The binder covered a long, mostly helical face of MIX23 from Sophophora, where nonpolar patches lay among charged side chains. It was a 64-residue minibinder with two helices. Every structure and every change in binding described here came from computational prediction, and none was measured in the lab.

Target sequence: MYREALKKMRDVDDKIIYALNALPTESFKGQVNSESTCRDLYAKLQESHLARQESIRSCITISASNLKKLREKRETQPDDVDTDNQFRAEQRKLRVLQAELNVEDIIKERSYKTFNERCRSYFHAGQ

Starting binder: MDSEFLKPVIELIEQEAKDLKSIVRLLLKLASDSGGTDVIRRIIKSLDEIIKELKLLLKKLRKN

Folding the sequences together gives this model.
């Protein structure tokens, strides 16, 4: 469910990048509406990225807290197979969440590069 | 799905669904200013489907 939601939201970013790359470059030159629209669109993508990043960080905090509790339980019940299995599963979950955060950094860089290339004269002037 | 992640997932999906409506409007404006293309129209249709899928996910999560 959580990774499914992230995948769908990242698909939005992919589709917007594809749309920008499909438009003729001359379409943006000297058009005031295109400049404003390009700037607003980038801002919305950045808002989406920051929201995903914050959501992933919240899940990392929860997972790290759970891992601490399971570590303590393992110390008091060293022969409990269920506790050991839960600890290992939580470790895997934390690693996946950290990887998802790294993916957000890659998406951010890609979005900046594409908008800088396609909205260049307006994007830099409006910075 | 782990129930402890429920709150951040609901908040994320709600924010994204709200932002997607704005993104569709901005893409329509960009396509209109650029003369519009079949590619942009297909992408907008695909984004409308994603909005529907996110709303379905919210409905599933709220049925907890």
């Amino acid at each position: 469910m959580y990774r499914e939601a992230l995948k769908k939201m990242r698909d939005v970013d992919d589709k917007i990048i594809y749309a920008l790359n499909a438009l003729p470059t001359e379409s943006f030159k000297g058009q005031v509406n295109s400049e404003s629209t390009c700037r607003d669109l980038y801002a919305k993508l950045q808002e989406s990225h920051l929201a995903r990043q914050e959501s992933i960080r919240s899940c990392i905090t929860i997972s790290a807290s759970n891992l601490k509790k399971l570590r303590e339980k393992r110390e008091t019940q060293p022969d409990d197979v269920d506790t050991d299995n839960q600890f290992r599963a939580e470790q895997r979950k934390l690693r996946v969440l950290q990887a998802e955060l790294n993916v957000e950094d890659i998406i951010k860089e890609r979005s900046y590069k594409t908008f800088n290339e396609r909205c260049r004269s307006y994007f830099h002037a409006g910075q | 799905m782990d129930s402890e992640f429920l709150k951040p997932v609901i908040e994320l999906i709600e924010q994204e669904a709200k932002d997607l409506k704005s993104i569709v409007r901005l893409l329509l404006k960009l396509a209109s200013d650029s003369g519009g293309t079949d590619v942009i129209r297909r992408i907008i249709k695909s984004l409308d489907e994603i909005i529907k899928e996110l709303k379905l996910l919210l409905k599933k999560l709220r049925k907890n």

Each trial was compared with the baseline, the best design up to that point.

The first trial changed I to Y at position 13 and E to Y at position 53. I13 had rested against target A5 and M9, and E53 had formed a salt bridge with target K8. After these substitutions, predicted affinity was far lower. The variant had no reliable placement on the target. Crowding at 13 or the missing charge at 53 could have been responsible.

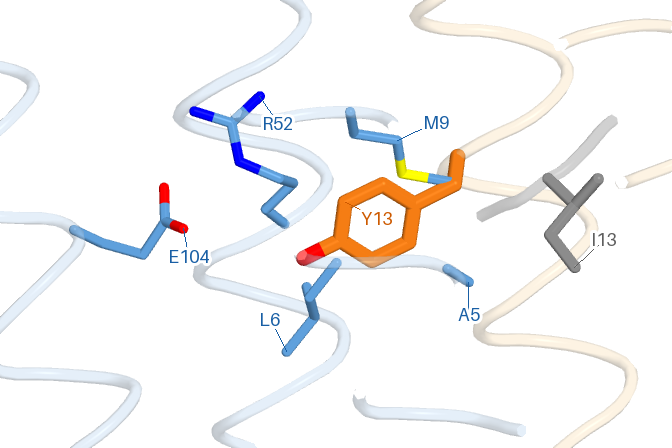
I to Y at position 13, laid onto the earlier pose near target A5, L6 and M9, with the old side chain gray, the new one orange and target residues blue. In every panel, a dashed line is a polar contact in that particular model; the text follows the consensus of the predictions, so the two can differ.

Next came V to T at position 9, where valine had touched target Y2. My read was a probable gain in predicted affinity, and this became the baseline. Threonine kept that contact, while binder L12 traded target A51 and S55 for L6. The contacts did not clearly explain the gain.

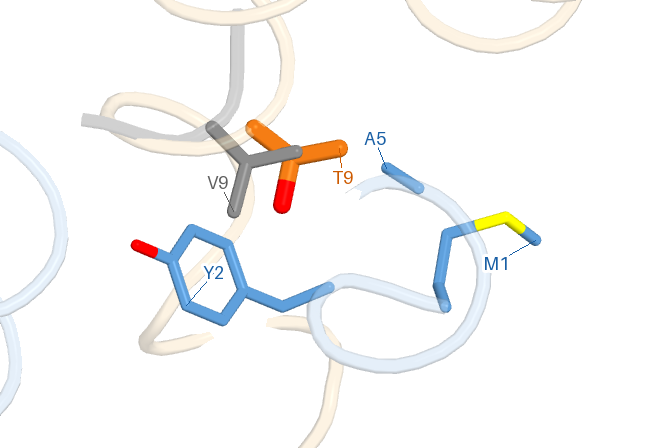
V to T at position 9, with target M1, Y2 and A5.

Trial 3 paired D to L at position 19 with K to E at position 60. D19 had sat near the like charge of target E47, and K60 had no lasting contact. The variant was classed as strongly affinity-lowering in the prediction. No dependable pose emerged. Removing a repulsion would normally help, so the old contacts offered no explanation.

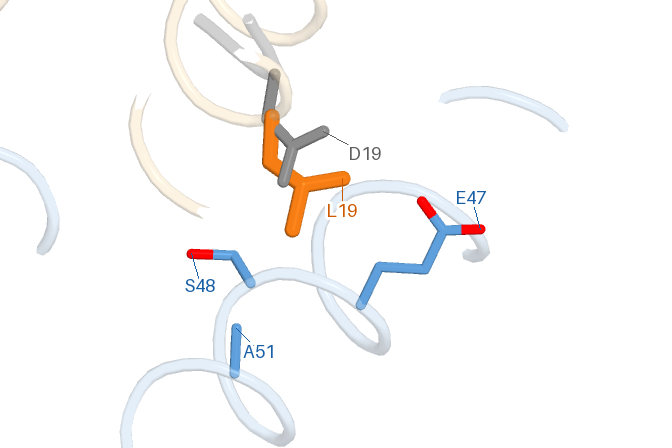
D to L at position 19, with target E47, S48 and A51.

Trial 4 made L to K at position 12 and S to V at position 34. L12 had nestled among target Y2, L6, M9 and R52, while S34 grazed target L23, P24 and S27. Swapping these in left a much weaker predicted binder, with no credible pose. A partly buried positive charge beside R52 was a plausible cause.

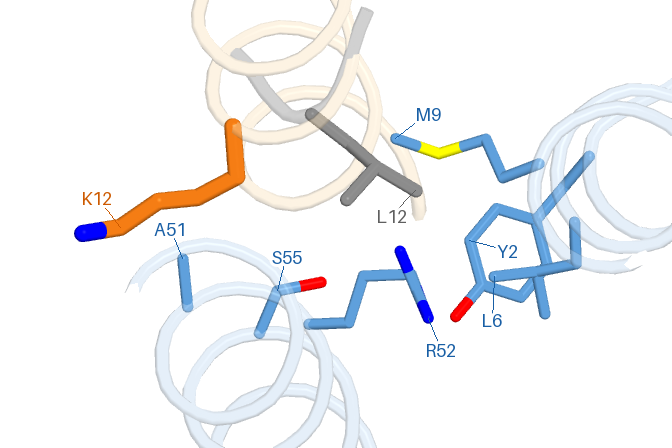
L to K at position 12, with target Y2, L6, M9 and R52.

Trial 5 combined F to W at position 5 with L to S at position 54. F5 had fitted among target Y2, C59, I62, K93 and L97, and L54 had brushed target K8. Afterward, predicted affinity was far lower, and the binder's placement was uncertain. Tryptophan may have overfilled the site, or serine may have weakened the binder's own helix packing.

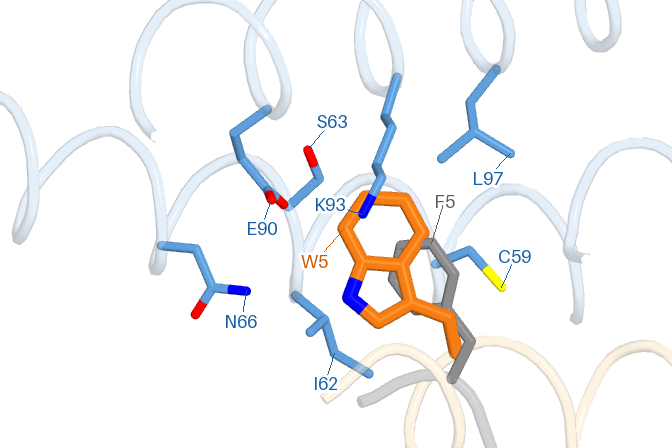
F to W at position 5, with target C59, I62, K93 and L97.

Trial 6 changed L to R at position 12, still beside target Y2, L6, M9 and R52, and K to R at position 29, which had touched target T37. I read this as a probable large loss of predicted affinity. The complex could not be modelled with confidence. As with lysine, a positive charge at 12 was the natural suspect, though neither was tested alone.

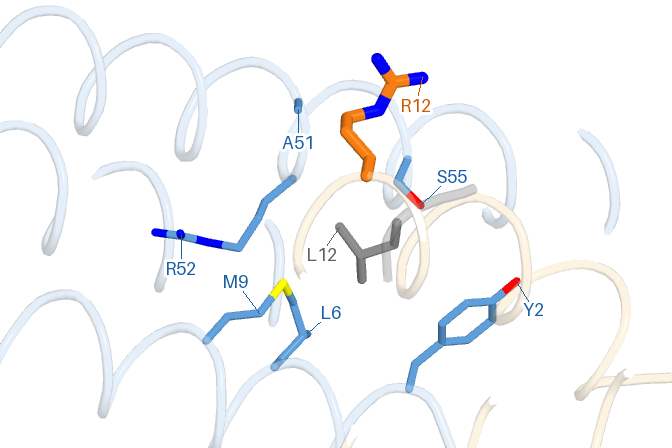
L to R at position 12, with target Y2, L6, M9 and R52.

Trial 7 made I to V at position 23 and L to F at position 30. I23 had contacted target I16, L41 and K44, and L30 had met target F28, S34 and T37. The prediction marked this variant as sharply affinity-lowering, with no trustworthy pose. Valine may have left a gap, or the rigid ring may have fitted poorly.

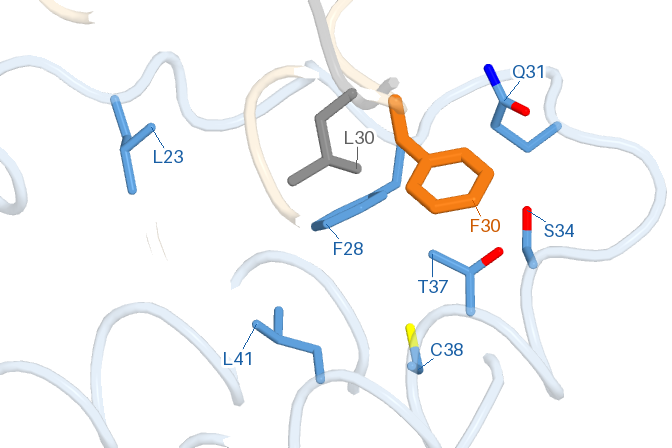
L to F at position 30, with target L23, F28, S34 and T37.

Trial 8 introduced I to V at position 43 and L to V at position 47. I43 had lain against target K15, Y18 and A19, and L47 against target V12 and K15. The swaps gave a stronger predicted binder and were carried forward. V43 retained K15 and V47 retained V12, while binder L27 reached target I16 and binder V39 reached target A19. The helices may have settled differently, but neither substitution could be credited alone.

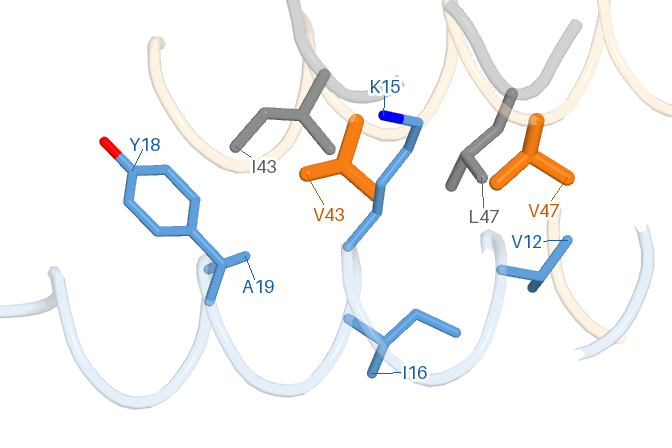
I to V at position 43 and L to V at position 47, with target V12, K15, Y18 and A19.

Trial 9 changed P to L at position 8, where proline had touched target C59. After this, predicted affinity was about the same, and the baseline stood. Leucine additionally reached target S58 and I62, but binder E4 lost its hydrogen bond to target N66 and its salt bridge to target K93. These effects may have cancelled.

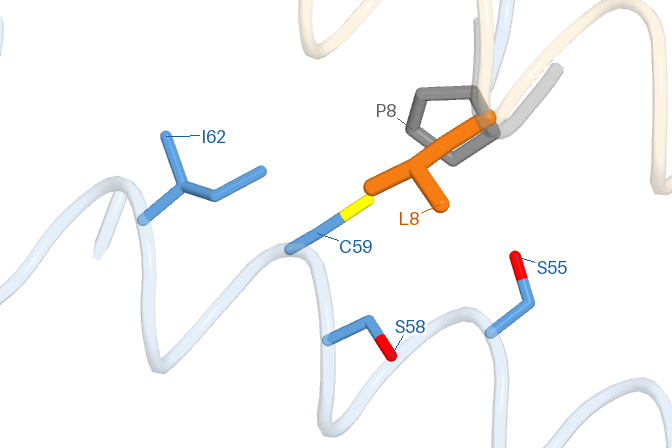
P to L at position 8, with target S58, C59 and I62.

Trial 10 paired D to K at position 2 with L to A at position 27. D2 had only skimmed target K93, whereas L27 had leaned on target I16 and L41. My reading was a probable steep drop in predicted affinity. K2 held no stable contact, and A27 scarcely reached its partners. Lost nonpolar packing seemed the likelier cause, although a lysine near K93 might also have hurt.

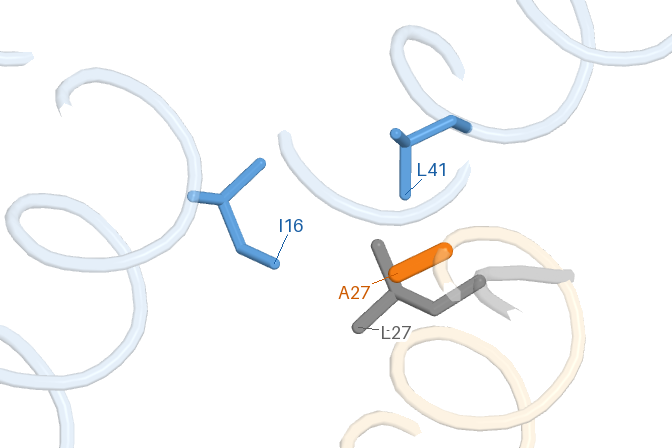
L to A at position 27, with target I16 and L41.

Trial 11 made E to Q at position 16 and L to F at position 20. E16 had touched target M9 and hydrogen-bonded to target S48, and L20 had touched target V12. This variant was predicted to be affinity-enhancing and became the baseline. Q16 kept its contacts and added hydrogen bonds to the S48 backbone and target R52, while F20 spanned M9 and V12. An amide can donate hydrogen bonds as well as accept them, and a ring covers more nonpolar surface, so either may have helped.

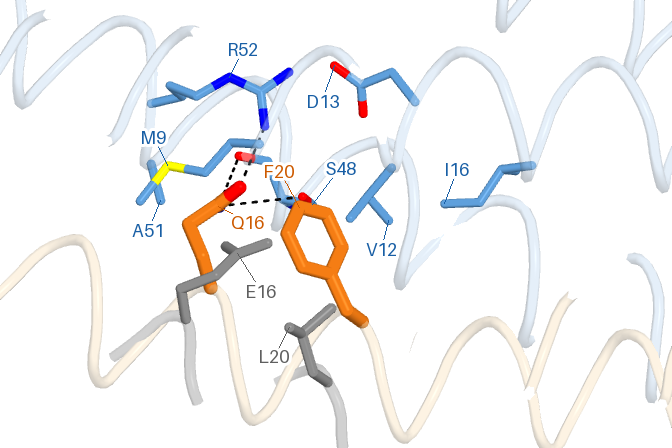
E to Q at position 16 and L to F at position 20, with target M9, V12, S48 and R52.

Trial 12 combined D to L at position 19, S to R at position 34 and V to I at position 43. In the baseline, D19 lay near target E47 and S48, S34 touched target P24 and S27, and V43 had come to touch target K15, Y18 and A19. Swapping these in produced a stronger predicted binder, the new baseline.

L19 lay against E47 and S48 without the charge repulsion. R34 formed a salt bridge with target E26 and a hydrogen bond to the backbone of target R118, despite that residue's like charge. I43 kept the same partners. Better charge matching plausibly contributed. The result also suggested that trial 3 had suffered from E60 or from its different background, and that valine at 43 was dispensable.

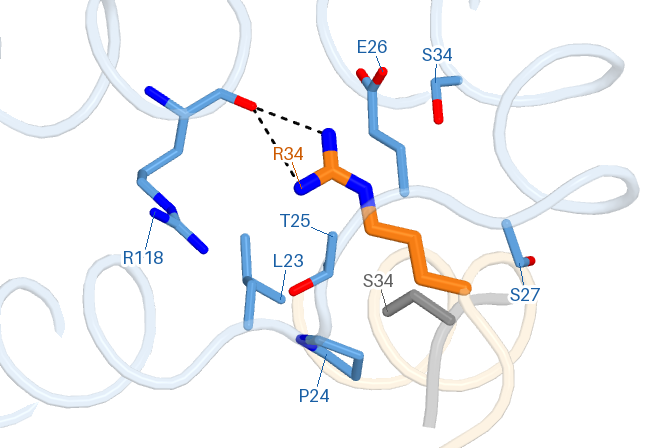
S to R at position 34, with target P24, E26 and R118.

Trial 13 changed S to P at position 32 and I to S at position 50. S32 had no persistent contact, while I50 had covered target K8, D11, V12 and K15. After the pair, predicted affinity was lower. P32 touched target P24, and S50 kept V12 and hydrogen-bonded to K15, but binder R34 lost its salt bridge. Serine's smaller surface or proline's distortion of the helix could have accounted for the decline.

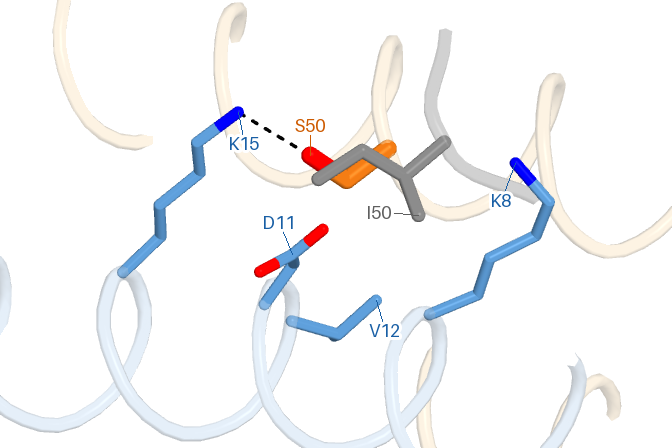
I to S at position 50, with target K8, D11, V12 and K15.

Trial 14 made L to Y at position 26 and D to H at position 33. L26 had contacted target T37, D40 and L41, and D33 had contacted target N33. I read this as probably no real difference in predicted affinity, so the baseline remained. Both new residues kept those partners, and Y26 also reached target K44. This fairly polar stretch apparently had room for rings without rewarding them.

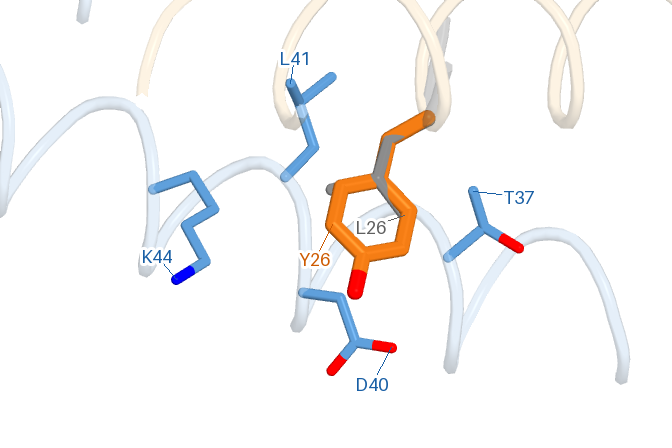
L to Y at position 26, with target T37, D40, L41 and K44.

Trial 15 combined M to V at position 1, L to I at position 12 and L to V at position 54. Binder M1 had no regular partner, L12 had touched target Y2, M9, R52 and S55, and L54 target A5, K8 and M9. The variant was rated strongly affinity-lowering in the model. V1 stayed free, I12 shifted to target A51, E54 and S55, V54 lost A5, and binder E4 lost its polar bonds. Branching near the backbone may have spoiled the fit, suggesting that being nonpolar was not enough at 12.

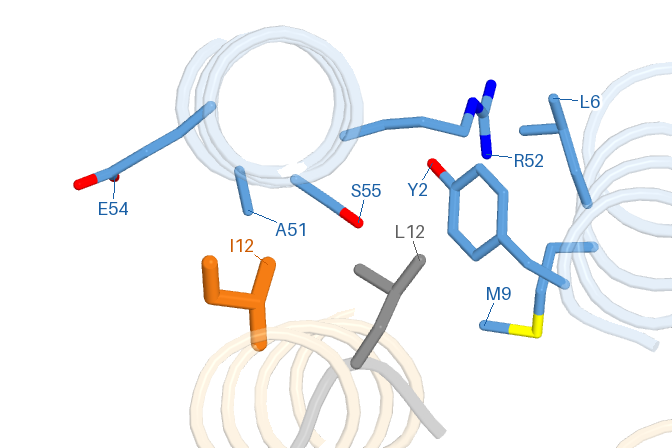
L to I at position 12, with target Y2, M9, A51, E54 and S55.

Trial 16 made I to M at position 13, L to Y at position 26 and L to I at position 61. I13 had touched target A5 and M9, L26 target T37, D40 and L41, and L61 target M1. These swaps left a far weaker predicted binder, in a shifted pose. M13 added target Y2 and L6, Y26 kept only T37, now with a hydrogen bond, and I61 lost contact. Binder E4 again lost its polar bonds. Since Y26 had been tolerated alongside H33, positions 13 and 61 were the likelier culprits.

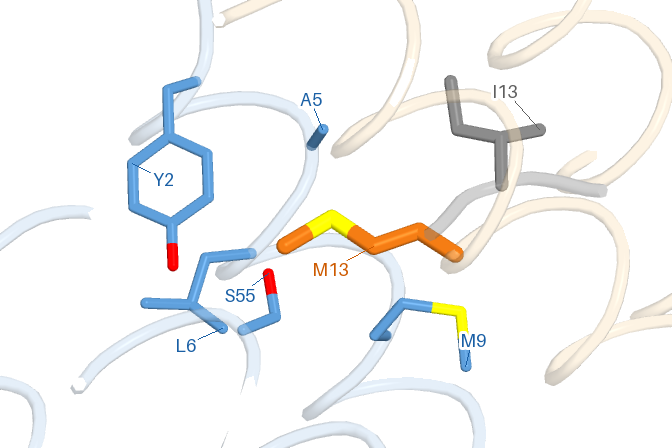
I to M at position 13, with target Y2, A5, L6 and M9.

Trial 17 changed K to F at position 60, which had no consistent target contact. After this substitution, predicted affinity was essentially unchanged, and the baseline stayed. Phenylalanine found no partner either, presumably because the position lay outside the interface.

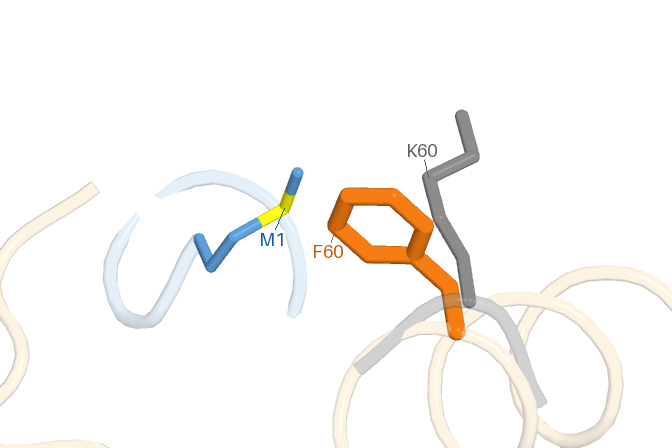
K to F at position 60, with target M1.

The best design was the one from trial 12, with a confidently modelled interface and far better predicted binding than the start. It carried T9, Q16, L19, F20, R34 and V47, with position 43 back at isoleucine.

Final binder: MDSEFLKPTIELIEQQAKLFKSIVRLLLKLASDRGGTDVIRRIIKSVDEIIKELKLLLKKLRKN

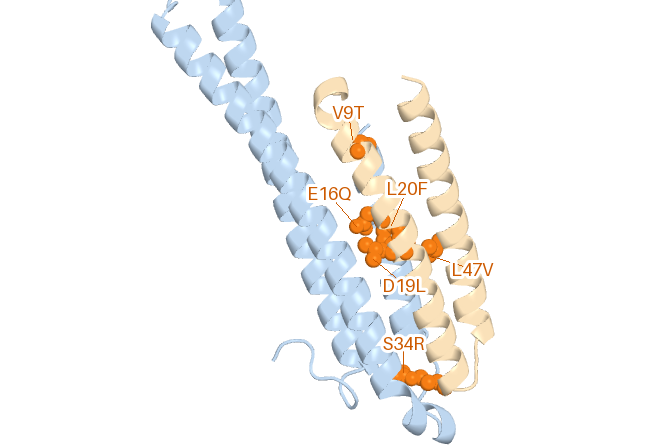
The final complex, with the target pale blue, the binder pale orange and side chains that differ from the start as orange spheres.

Overall, the predictions favored a continuous, well-fitted nonpolar strip. Binder F5 sat by target C59, I62 and L97, and binder L12, I13, F20 and L54 surrounded target M9. Binder I23, L27 and L30 followed the surface from target I16 and L41 to L23, while binder I43, V47 and I50 covered the stretch from target K8 to A19.

Along that strip, the favored design had threonine at 9, glutamine at 16 for target S48 and R52, an uncharged residue at 19 facing target E47, and arginine at 34 for target E26. It retained E4 and E53 opposite target K93 and K8.

The predictions argued against positive charge or isoleucine at 12, larger residues at 5 or 13, trimming 23, 27, 50 or 54, and proline at 32. Those warnings all came from combined substitutions and remained tentative. Added bulk at 8, 26 or 60 brought no predicted gain.